Tuning a nanobody against phosphoglucosamine mutase

The starting design is a 117-residue nanobody modelled against phosphoglucosamine mutase from Methanobacteriaceae, possibly just one domain of the enzyme. Every structure here, like every gain, loss or lack of change, is a computational estimate rather than a measurement.

Target sequence: MEIISKEKKPLSILIEELPSYQSQKRKVECPDNRKEEIMEKIAEATCEFEVDTKDGVKIFTEEGWVIIRPSGTEPIFRCFAEAKNEEDAKKMAEWGISLVLEQLKS

Starting nanobody: QVQLQESGGGLVQPGGSLRLSCAASGSILLFNELGWYRQAPGKQRELVAAIESLGNTNYADSVKGRFTISRDNAKNTVYLQMNSLKPEDTAVYYCTADDIPRGRTYWGQGTQVTVSS

Backbone model:
């Protein structure tokens, strides 16, 4: 639980605390012939979250969402995250890429 | 509901070593950060070590060079290797898992580490 109560903060701090979507993008190399297998394994590994699988795996979180999807034109996976602050978006995007990297190890 | 169970604490002489383990009831791949905190009697809980999902680590200055956090994804286990232990390392050590997707931080029940001659 976070308490937001201090009206006397400097303007720069208040701007930092204002709700706004922040986004982060990551990508990792992936052979085209591994994309379908990896997407299936990620969908299975994340099935306990609230997800939408229409276009890759989109995981809905308390602070926003993250999408993990293969590129249709390049040998890569993309991970895109949005959250209300940049640190959470960064952590979510890095987490999403870590799921792809783990599957690539096999 | 994820459960974390620490083990490996105990009594050790100054200069000795201990390895703490933290077994998770589910896959640790689902956490964006795993860590160890400690709390000595009468003191605030403090971060000891953390490992992020991409492998970056962070250590408290007081343990840098002596403690090493690691993870074994296949065993769903996080470790803290503690070398060159000092009396000031005496504390209850807690394993943590930060689950930003679910908006939760999970904590173990703690394991006592006592460094005394």
């Amino acid at each position: 639980m976070e308490i937001i109560s201090k009206e006397k903060k400097p303007l720069s701090i208040l701007i930092e605390e204002l709700p706004s979507y922040q986004s982060q993008k990551r990508k990792v190399e992936c052979p085209d012939n591994r994309k379908e297998e990896i997407m299936e394994k990620i969908a299975e590994a994340t099935c306990e979250f609230e997800v939408d699988t229409k276009d890759g795996v989109k995981i809905f979180t308390e602070e926003g969402w993250v999408i993990i999807r293969p590129s249709g034109t390049e040998p890569i996976f993309r991970c895109f995250a949005e959250a209300k602050n940049e640190e959470d978006a960064k952590k979510m995007a890095e987490w999403g890429i870590s799921l792809v990297l783990e599957q690539l190890k096999s | 509901q994820v459960q974390l169970q620490e083990s490996g604490g105990g009594l050790v002489q100054p200069g000795g070593s201990l390895r703490l383990s933290c077994a998770a009831s589910g896959s640790i791949l689902l956490f964006n950060e795993l860590g160890w905190y400690r709390q000595a009697p009468g003191k605030q809980r403090e971060l000891v070590a953390a490992i992020e999902s991409l492998g970056n680590t962070n250590y408290a200055d007081s343990v840098k060079g002596r403690f090493t956090i690691s993870r074994d994804n296949a065993k769903n286990t996080v470790y803290l290797q503690m070398n060159s232990l000092k009396p000031e390392d005496t504390a209850v050590y807690y394993c943590t898992a930060d689950d930003i997707p679910r908006g939760r931080t999970y904590w173990g029940q703690g394991t006592q580490v006592t460094v005394s001659s």

Residues are numbered sequentially along each chain, not by an antibody scheme. The nanobody sits against a target helix and neighbouring strand and loop residues. In CDR1, Leu29 makes a backbone hydrogen bond to target Trp95, and Leu30 rests on target Glu48 and Phe49. CDR2 lies along the helix, with its Glu52 near the like-charged target Glu94, while framework Asn73 hydrogen-bonds to target Glu102. In CDR3, Ile100 meets target Lys91 and Met92, Pro101 nestles against target Phe49, Thr61 and Trp95, and Arg102 forms a salt bridge with target Glu48. Each trial makes one mutation in the incumbent, the best design so far, and is judged against it.

Trial 1. S53T adds a methyl group to a CDR2 serine that lies against target Trp95. The mutation is predicted to be deleterious. The variant has no reliable modelled pose, so its contacts are unknown, but there may be too little room beside the helix for a branched side chain.

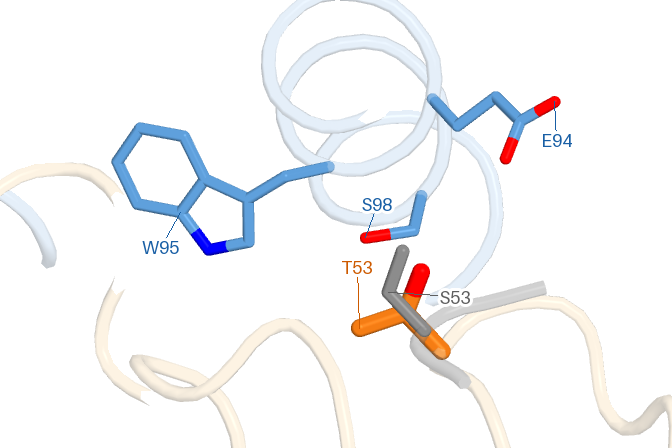
S53T beside target Glu94, Trp95 and Ser98, with the old side chain in gray, the new one in orange and target residues in blue. In every panel, a dashed line is a polar contact in that particular model; the text goes by what most predictions agree on, which may be fewer bonds.

Trial 2. L30A shortens the CDR1 leucine that rests on target Glu48 and Phe49. This is expected to reduce affinity. The nanobody can no longer be placed with confidence, perhaps because alanine is too small to cover the phenylalanine ring.

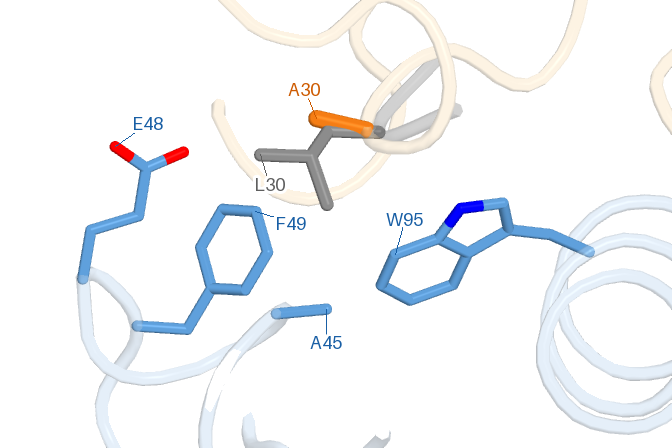
L30A with target Glu48, Phe49 and Trp95.

Trial 3. N32W puts a large aromatic ring in place of the CDR1 asparagine that contacts target Trp95. The predicted effect is deleterious, and no trustworthy pose emerges. Aromatic rings can stack favorably, but only with the right space and orientation, which this position may not offer.

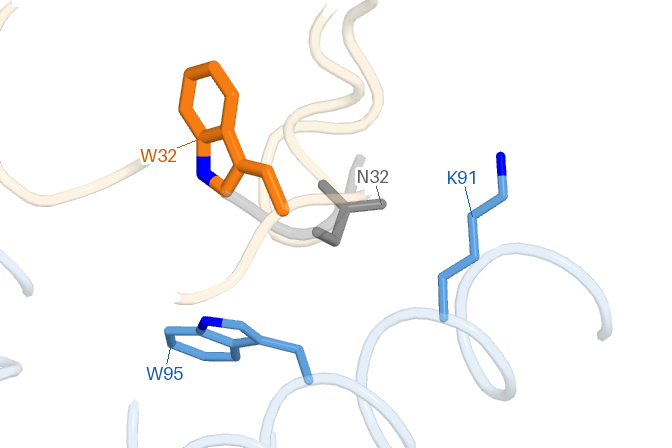
N32W near target Lys91 and Trp95.

Trial 4. L30Y exchanges the leucine on target Glu48 and Phe49 for tyrosine. Affinity is expected to fall, and the binding arrangement becomes uncertain. Together with the alanine result, this suggests that binder position 30 prefers a nonpolar side chain of intermediate size.

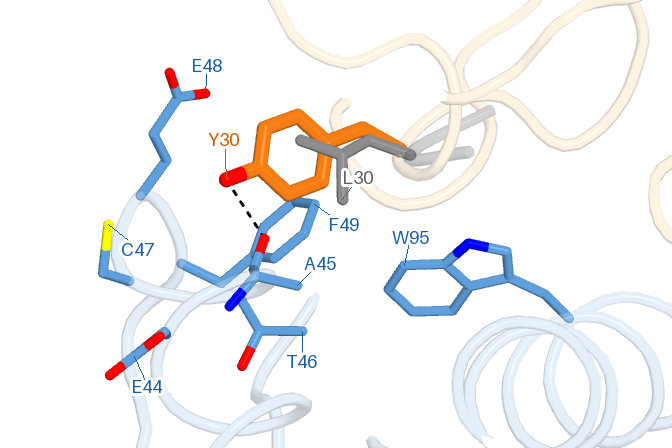
L30Y among target residues including Ala45, Glu48, Phe49 and Trp95.

Trial 5. G103R gives a long, positive side chain to a CDR3 glycine that only grazes target Glu62. The mutation is predicted to be beneficial, and the variant becomes the incumbent. Arg103 lies against target Glu62 and Glu63 and forms salt bridges with target Glu63 and Asp88. The gain plausibly comes from giving this acidic patch a polar partner where glycine has no side chain to offer.

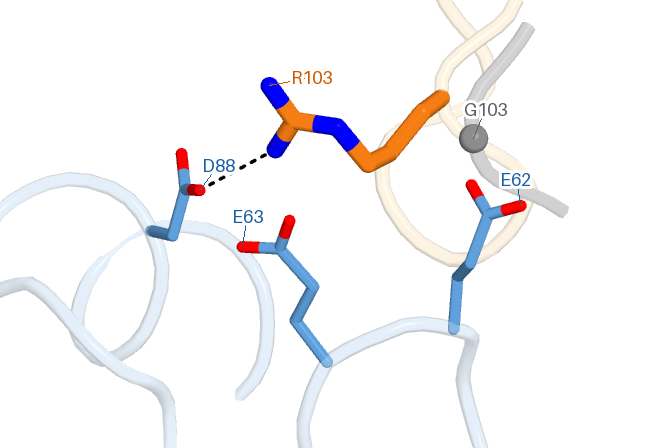
G103R with target Glu62, Glu63 and Asp88.

Trial 6. D99S replaces a CDR3 aspartate in marginal contact with target Phe49. It is expected to enhance affinity and is carried forward with G103R. Ser99 makes no lasting target contact, but its neighbours adjust: Ile100 reaches target Thr61, and Pro101 reaches target Ile59. Arg103 gains a salt bridge to target Glu62 while losing its bridge to Asp88 and its packing against Glu63. Removing a negative charge near an acidic surface may help, as may the resettling of the loop.

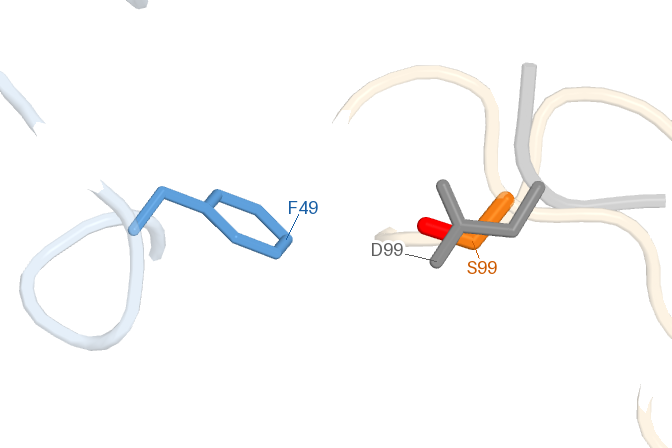
D99S beside target Phe49.

Trial 7. S53D introduces a negative charge at the serine touching target Trp95. The change is predicted to be strongly deleterious, and the model finds no dependable pose. Aspartate is larger than serine, and it may also suffer repulsion in a region where binder Glu52 already sits close to target Glu94.

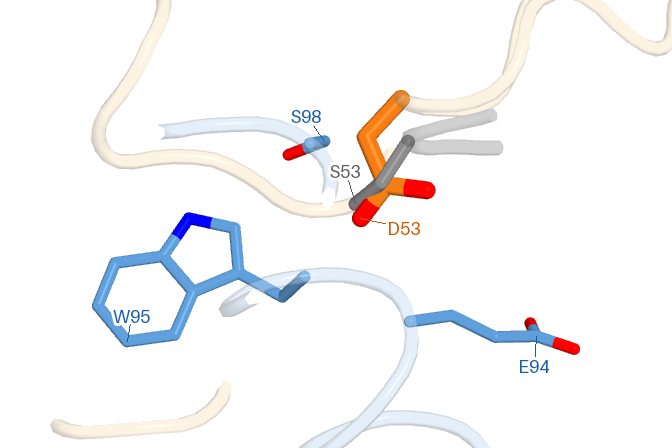
S53D with target Glu94, Trp95 and Ser98.

Trial 8. R103L substitutes a nonpolar side chain for the arginine now salt-bridged to target Glu62. This is expected to reduce affinity. Leu103 touches target Glu62 and Glu63, and binder Ile100 loses contact with target Thr61. Leucine can neither pair with nor hydrogen-bond to these carboxylates, which probably makes it a poor neighbour for them.

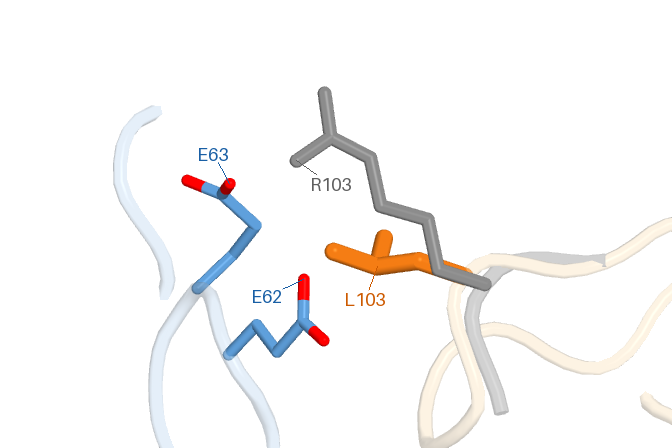
R103L next to target Glu62 and Glu63.

Trial 9. S53N replaces the serine on target Trp95 with a larger, uncharged amide. The prediction is deleterious. Asn53 leaves the tryptophan to contact and hydrogen-bond with target Ser98, while CDR3 loses its contacts with target Thr61 and Ile59. A new hydrogen bond apparently does not repay the packing lost in accommodating it.

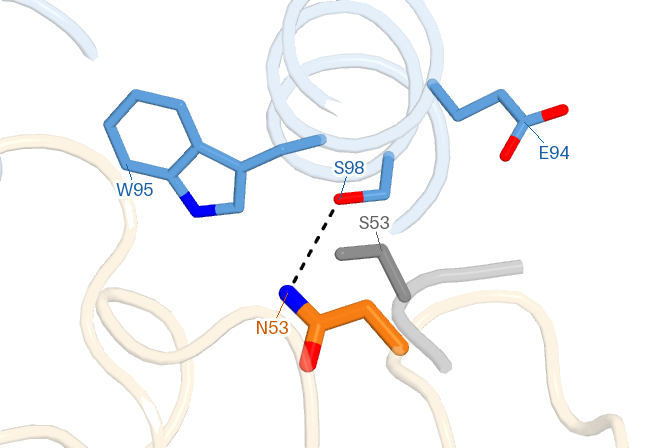
S53N alongside target Glu94, Trp95 and Ser98.

Trial 10. L30I moves the branch point of the leucine that, in the incumbent, contacts target Phe49. The mutation is predicted to be neutral, so leucine stays. Ile30 meets the same ring, consistent with size and nonpolar character mattering more here than exact shape.

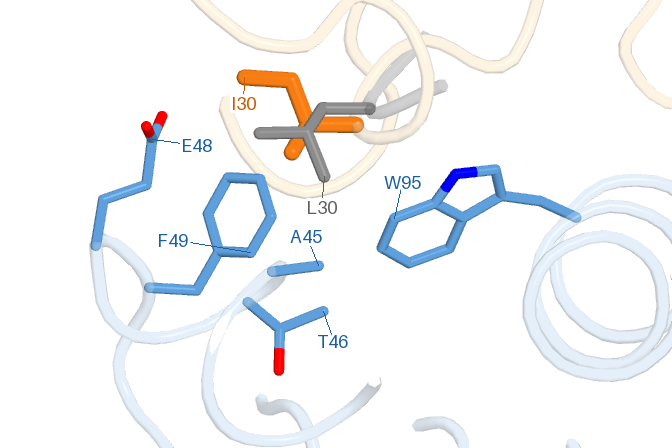
L30I with target Glu48, Phe49 and Trp95.

Trial 11. S53V places a branched, nonpolar residue at the serine beside target Trp95. Affinity is expected to drop. Val53 touches target Glu94, Trp95 and Ser98, and Arg103 regains packing with target Glu63. However, binder Leu54 loses target Ile97, and CDR3 again loses target Thr61 and Ile59. Extra bulk here may nudge the nanobody away from its other contacts.

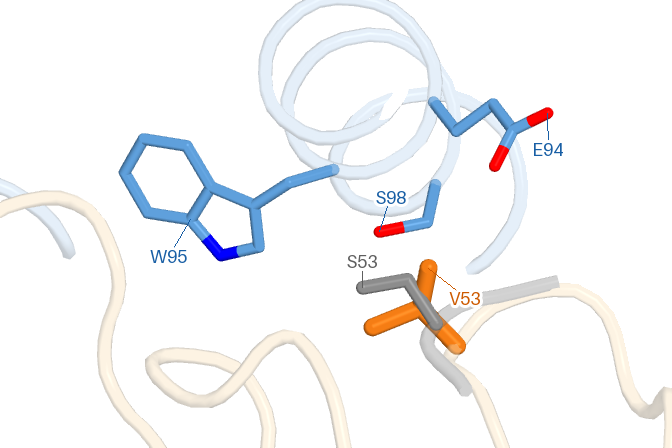
S53V against target Glu94, Trp95 and Ser98.

Trial 12. I100A trims the CDR3 isoleucine that contacts target Thr61, Lys91 and Met92. The predicted effect is neutral, and the incumbent stands. Ala100 only brushes target Lys91 and Met92, and Pro101 loses target Ile59, while Arg103 recovers packing with target Glu63 and its bridge to Asp88. Either the isoleucine contributes little or these gains offset its loss.

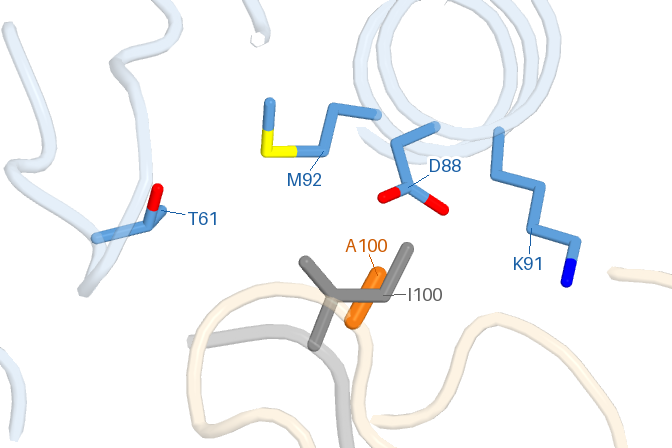
I100A with target Thr61, Asp88, Lys91 and Met92.

Trial 13. S53R brings a long, positive side chain to the serine's place on target Trp95. It is expected to reduce affinity sharply, and no credible pose is found. Since both charges fare badly and the uncharged replacements also lose ground, limited space is the simplest shared explanation, with charge perhaps adding a further cost.

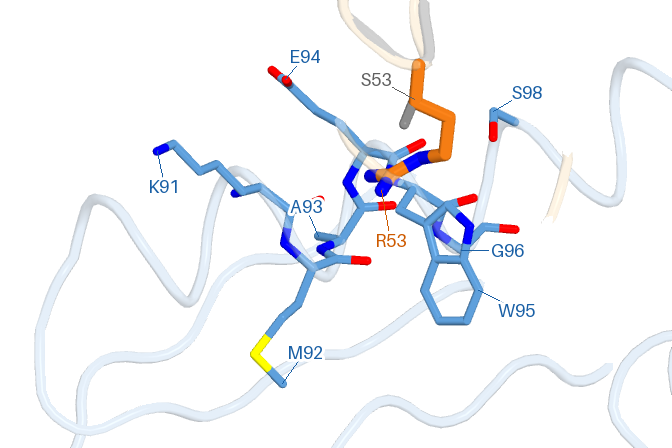
S53R laid onto the incumbent's pose, with target residues including Lys91, Glu94, Trp95 and Ser98.

Trial 14. L54D puts a carboxylate in place of the CDR2 leucine lying across target Glu94, Ile97 and Ser98. This is predicted to be strongly deleterious. The complex cannot be modelled confidently, but the likely costs are lost nonpolar packing on the helix and repulsion from target Glu94.

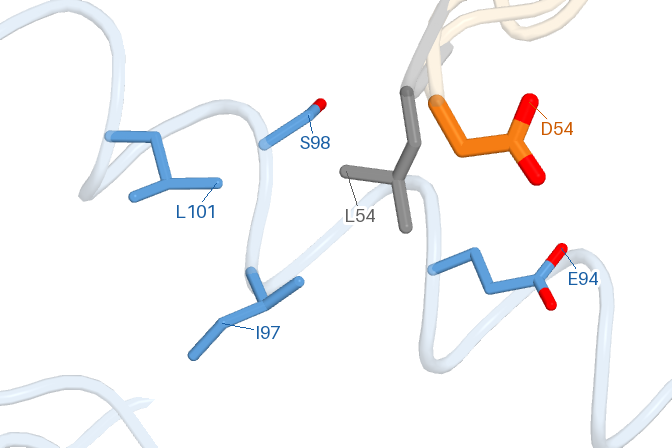
L54D near target Glu94, Ile97, Ser98 and Leu101.

Trial 15. P101V changes the CDR3 proline that sits among target Phe49, Ile59, Thr61 and Trp95. The mutation is expected to enhance affinity greatly, and it joins D99S and G103R in the incumbent. Val101 touches the same residues. Ile100 trades target Thr61 for Asp88, and Arg103 leaves target Glu62 to form a salt bridge with Asp88. The contacts alone do not explain so large a gain. Valine may fill this largely nonpolar site better, or removing the proline ring may let the loop relax.

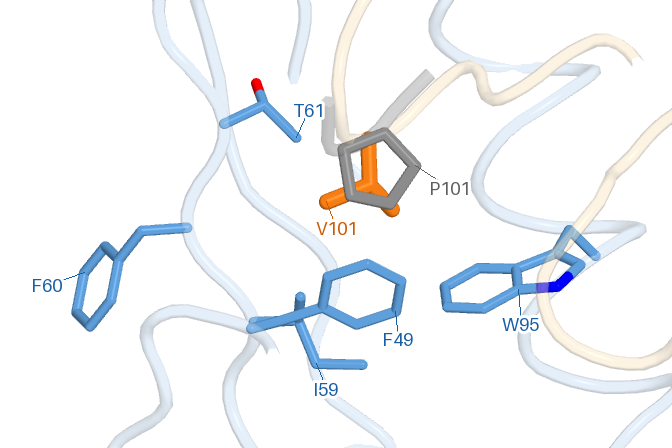
P101V among target Phe49, Ile59, Thr61 and Trp95.

Trial 16. I100Y enlarges the isoleucine that now rests on target Asp88, Lys91 and Met92. A strongly deleterious effect is predicted. Tyr100 keeps target Asp88 and Met92 but loses Lys91, while Arg103 adds a salt bridge to target Glu63. Given that alanine is tolerated in the earlier incumbent, a poorly fitting ring seems a likelier cause than the lost contact.

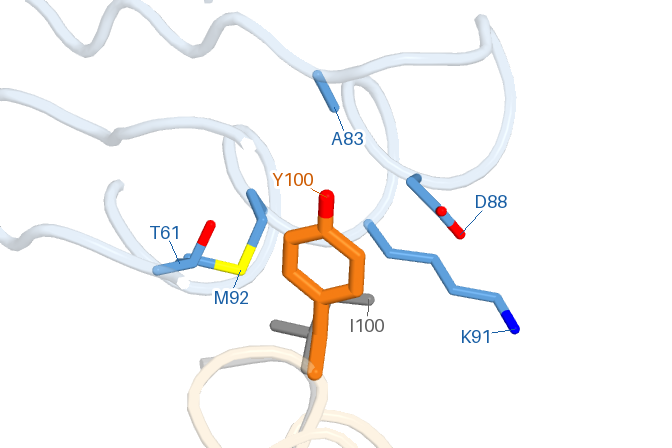
I100Y with target Asp88, Lys91 and Met92.

Trial 17. R102Y replaces the CDR3 arginine that pairs with target Glu48 and leans on target Phe49. It is predicted to be neutral and is not kept. Tyr102 retains the phenylalanine contact without the salt bridge. Elsewhere, Ile100 reaches target Trp95, Arg103 bridges to target Glu63, and Val101 loses target Ile59 but gains a backbone hydrogen bond with target Glu62. The original salt bridge thus appears dispensable, at least when other contacts can compensate.

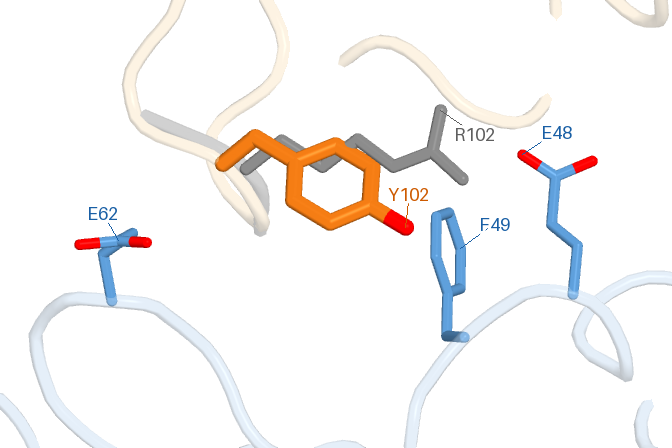
R102Y beside target Glu48, Phe49 and Glu62.

Trial 18. R103S swaps the arginine bridged to target Asp88 for a small polar residue. Predicted affinity is essentially unchanged, so arginine remains. Ser103 touches target Glu62 and hydrogen-bonds to target Glu63, and Val101 gains a backbone hydrogen bond with target Glu62. Although glycine and leucine are compared in earlier backgrounds, the pattern suggests that a polar partner for the acidic patch matters more than a full positive charge.

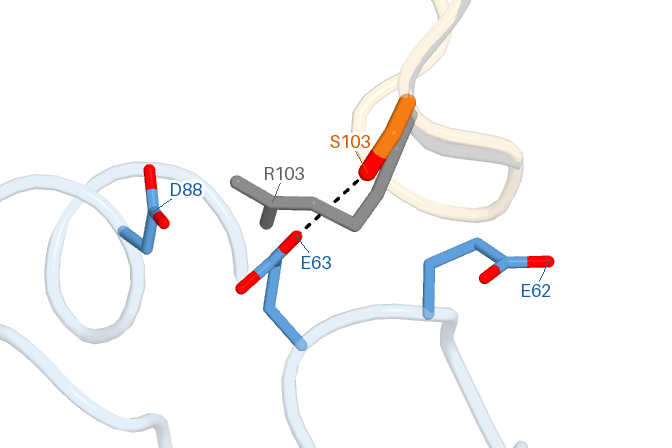
R103S with target Glu62, Glu63 and Asp88.

Trial 19. L30P introduces proline at the leucine contacting target Glu48 and Phe49. The mutation is predicted to be neutral, leaving the incumbent in place. Pro30 keeps both contacts, and binder Arg102 adds a hydrogen bond to the backbone of target Glu48. Proline's compact ring probably supplies enough nonpolar surface without the bulk of tyrosine.

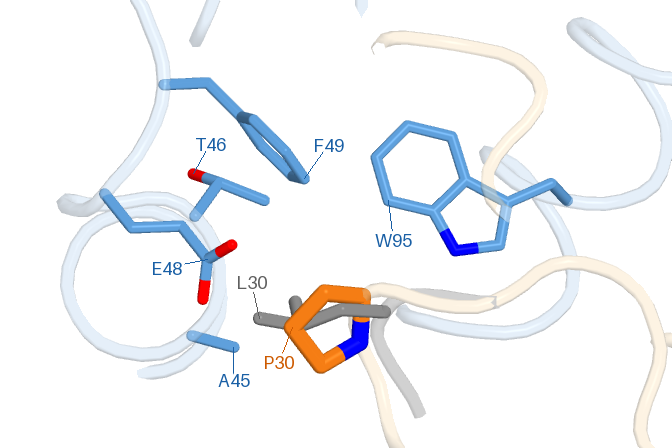
L30P near target Glu48, Phe49 and Trp95.

The best design overall carries D99S, P101V and G103R. It is predicted to be far better than the starting nanobody, and its interface is modelled with confidence.

Final nanobody: QVQLQESGGGLVQPGGSLRLSCAASGSILLFNELGWYRQAPGKQRELVAAIESLGNTNYADSVKGRFTISRDNAKNTVYLQMNSLKPEDTAVYYCTADSIVRRRTYWGQGTQVTVSS

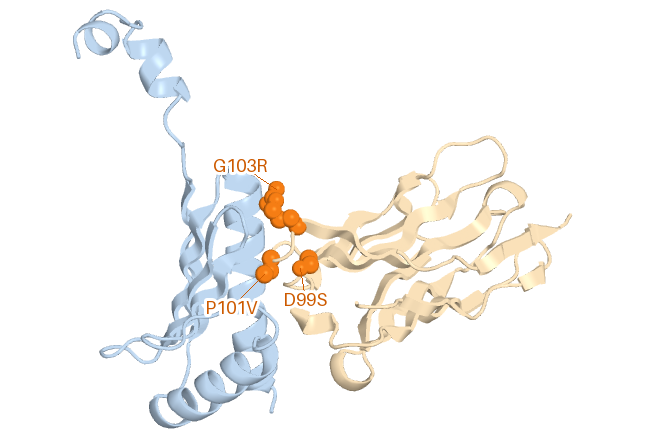
The final complex, with the target in pale blue, the nanobody in pale orange and the side chains that differ from the start as orange spheres.

For this target, the predictions favor a binder that covers target Phe49, Ile59 and Trp95 with well-fitted nonpolar groups and offers polar partners to the surrounding acids. At binder position 101, valine is much preferred to proline. Position 30 suits a medium-sized nonpolar residue such as leucine, isoleucine or proline. Along the target helix, the binder does best with the small Ser53 and the nonpolar Leu54, and with asparagine rather than tryptophan at 32. In CDR3, position 103 favors a hydrogen-bond donor such as arginine or serine, position 102 accepts arginine or tyrosine against target Phe49, and position 100 accepts isoleucine or alanine.

The predictions argue against aspartate at binder positions 53, 54 and 99, large aromatic rings at 30, 32 and 100, alanine at 30, leucine at 103, and enlarging the serine at 53.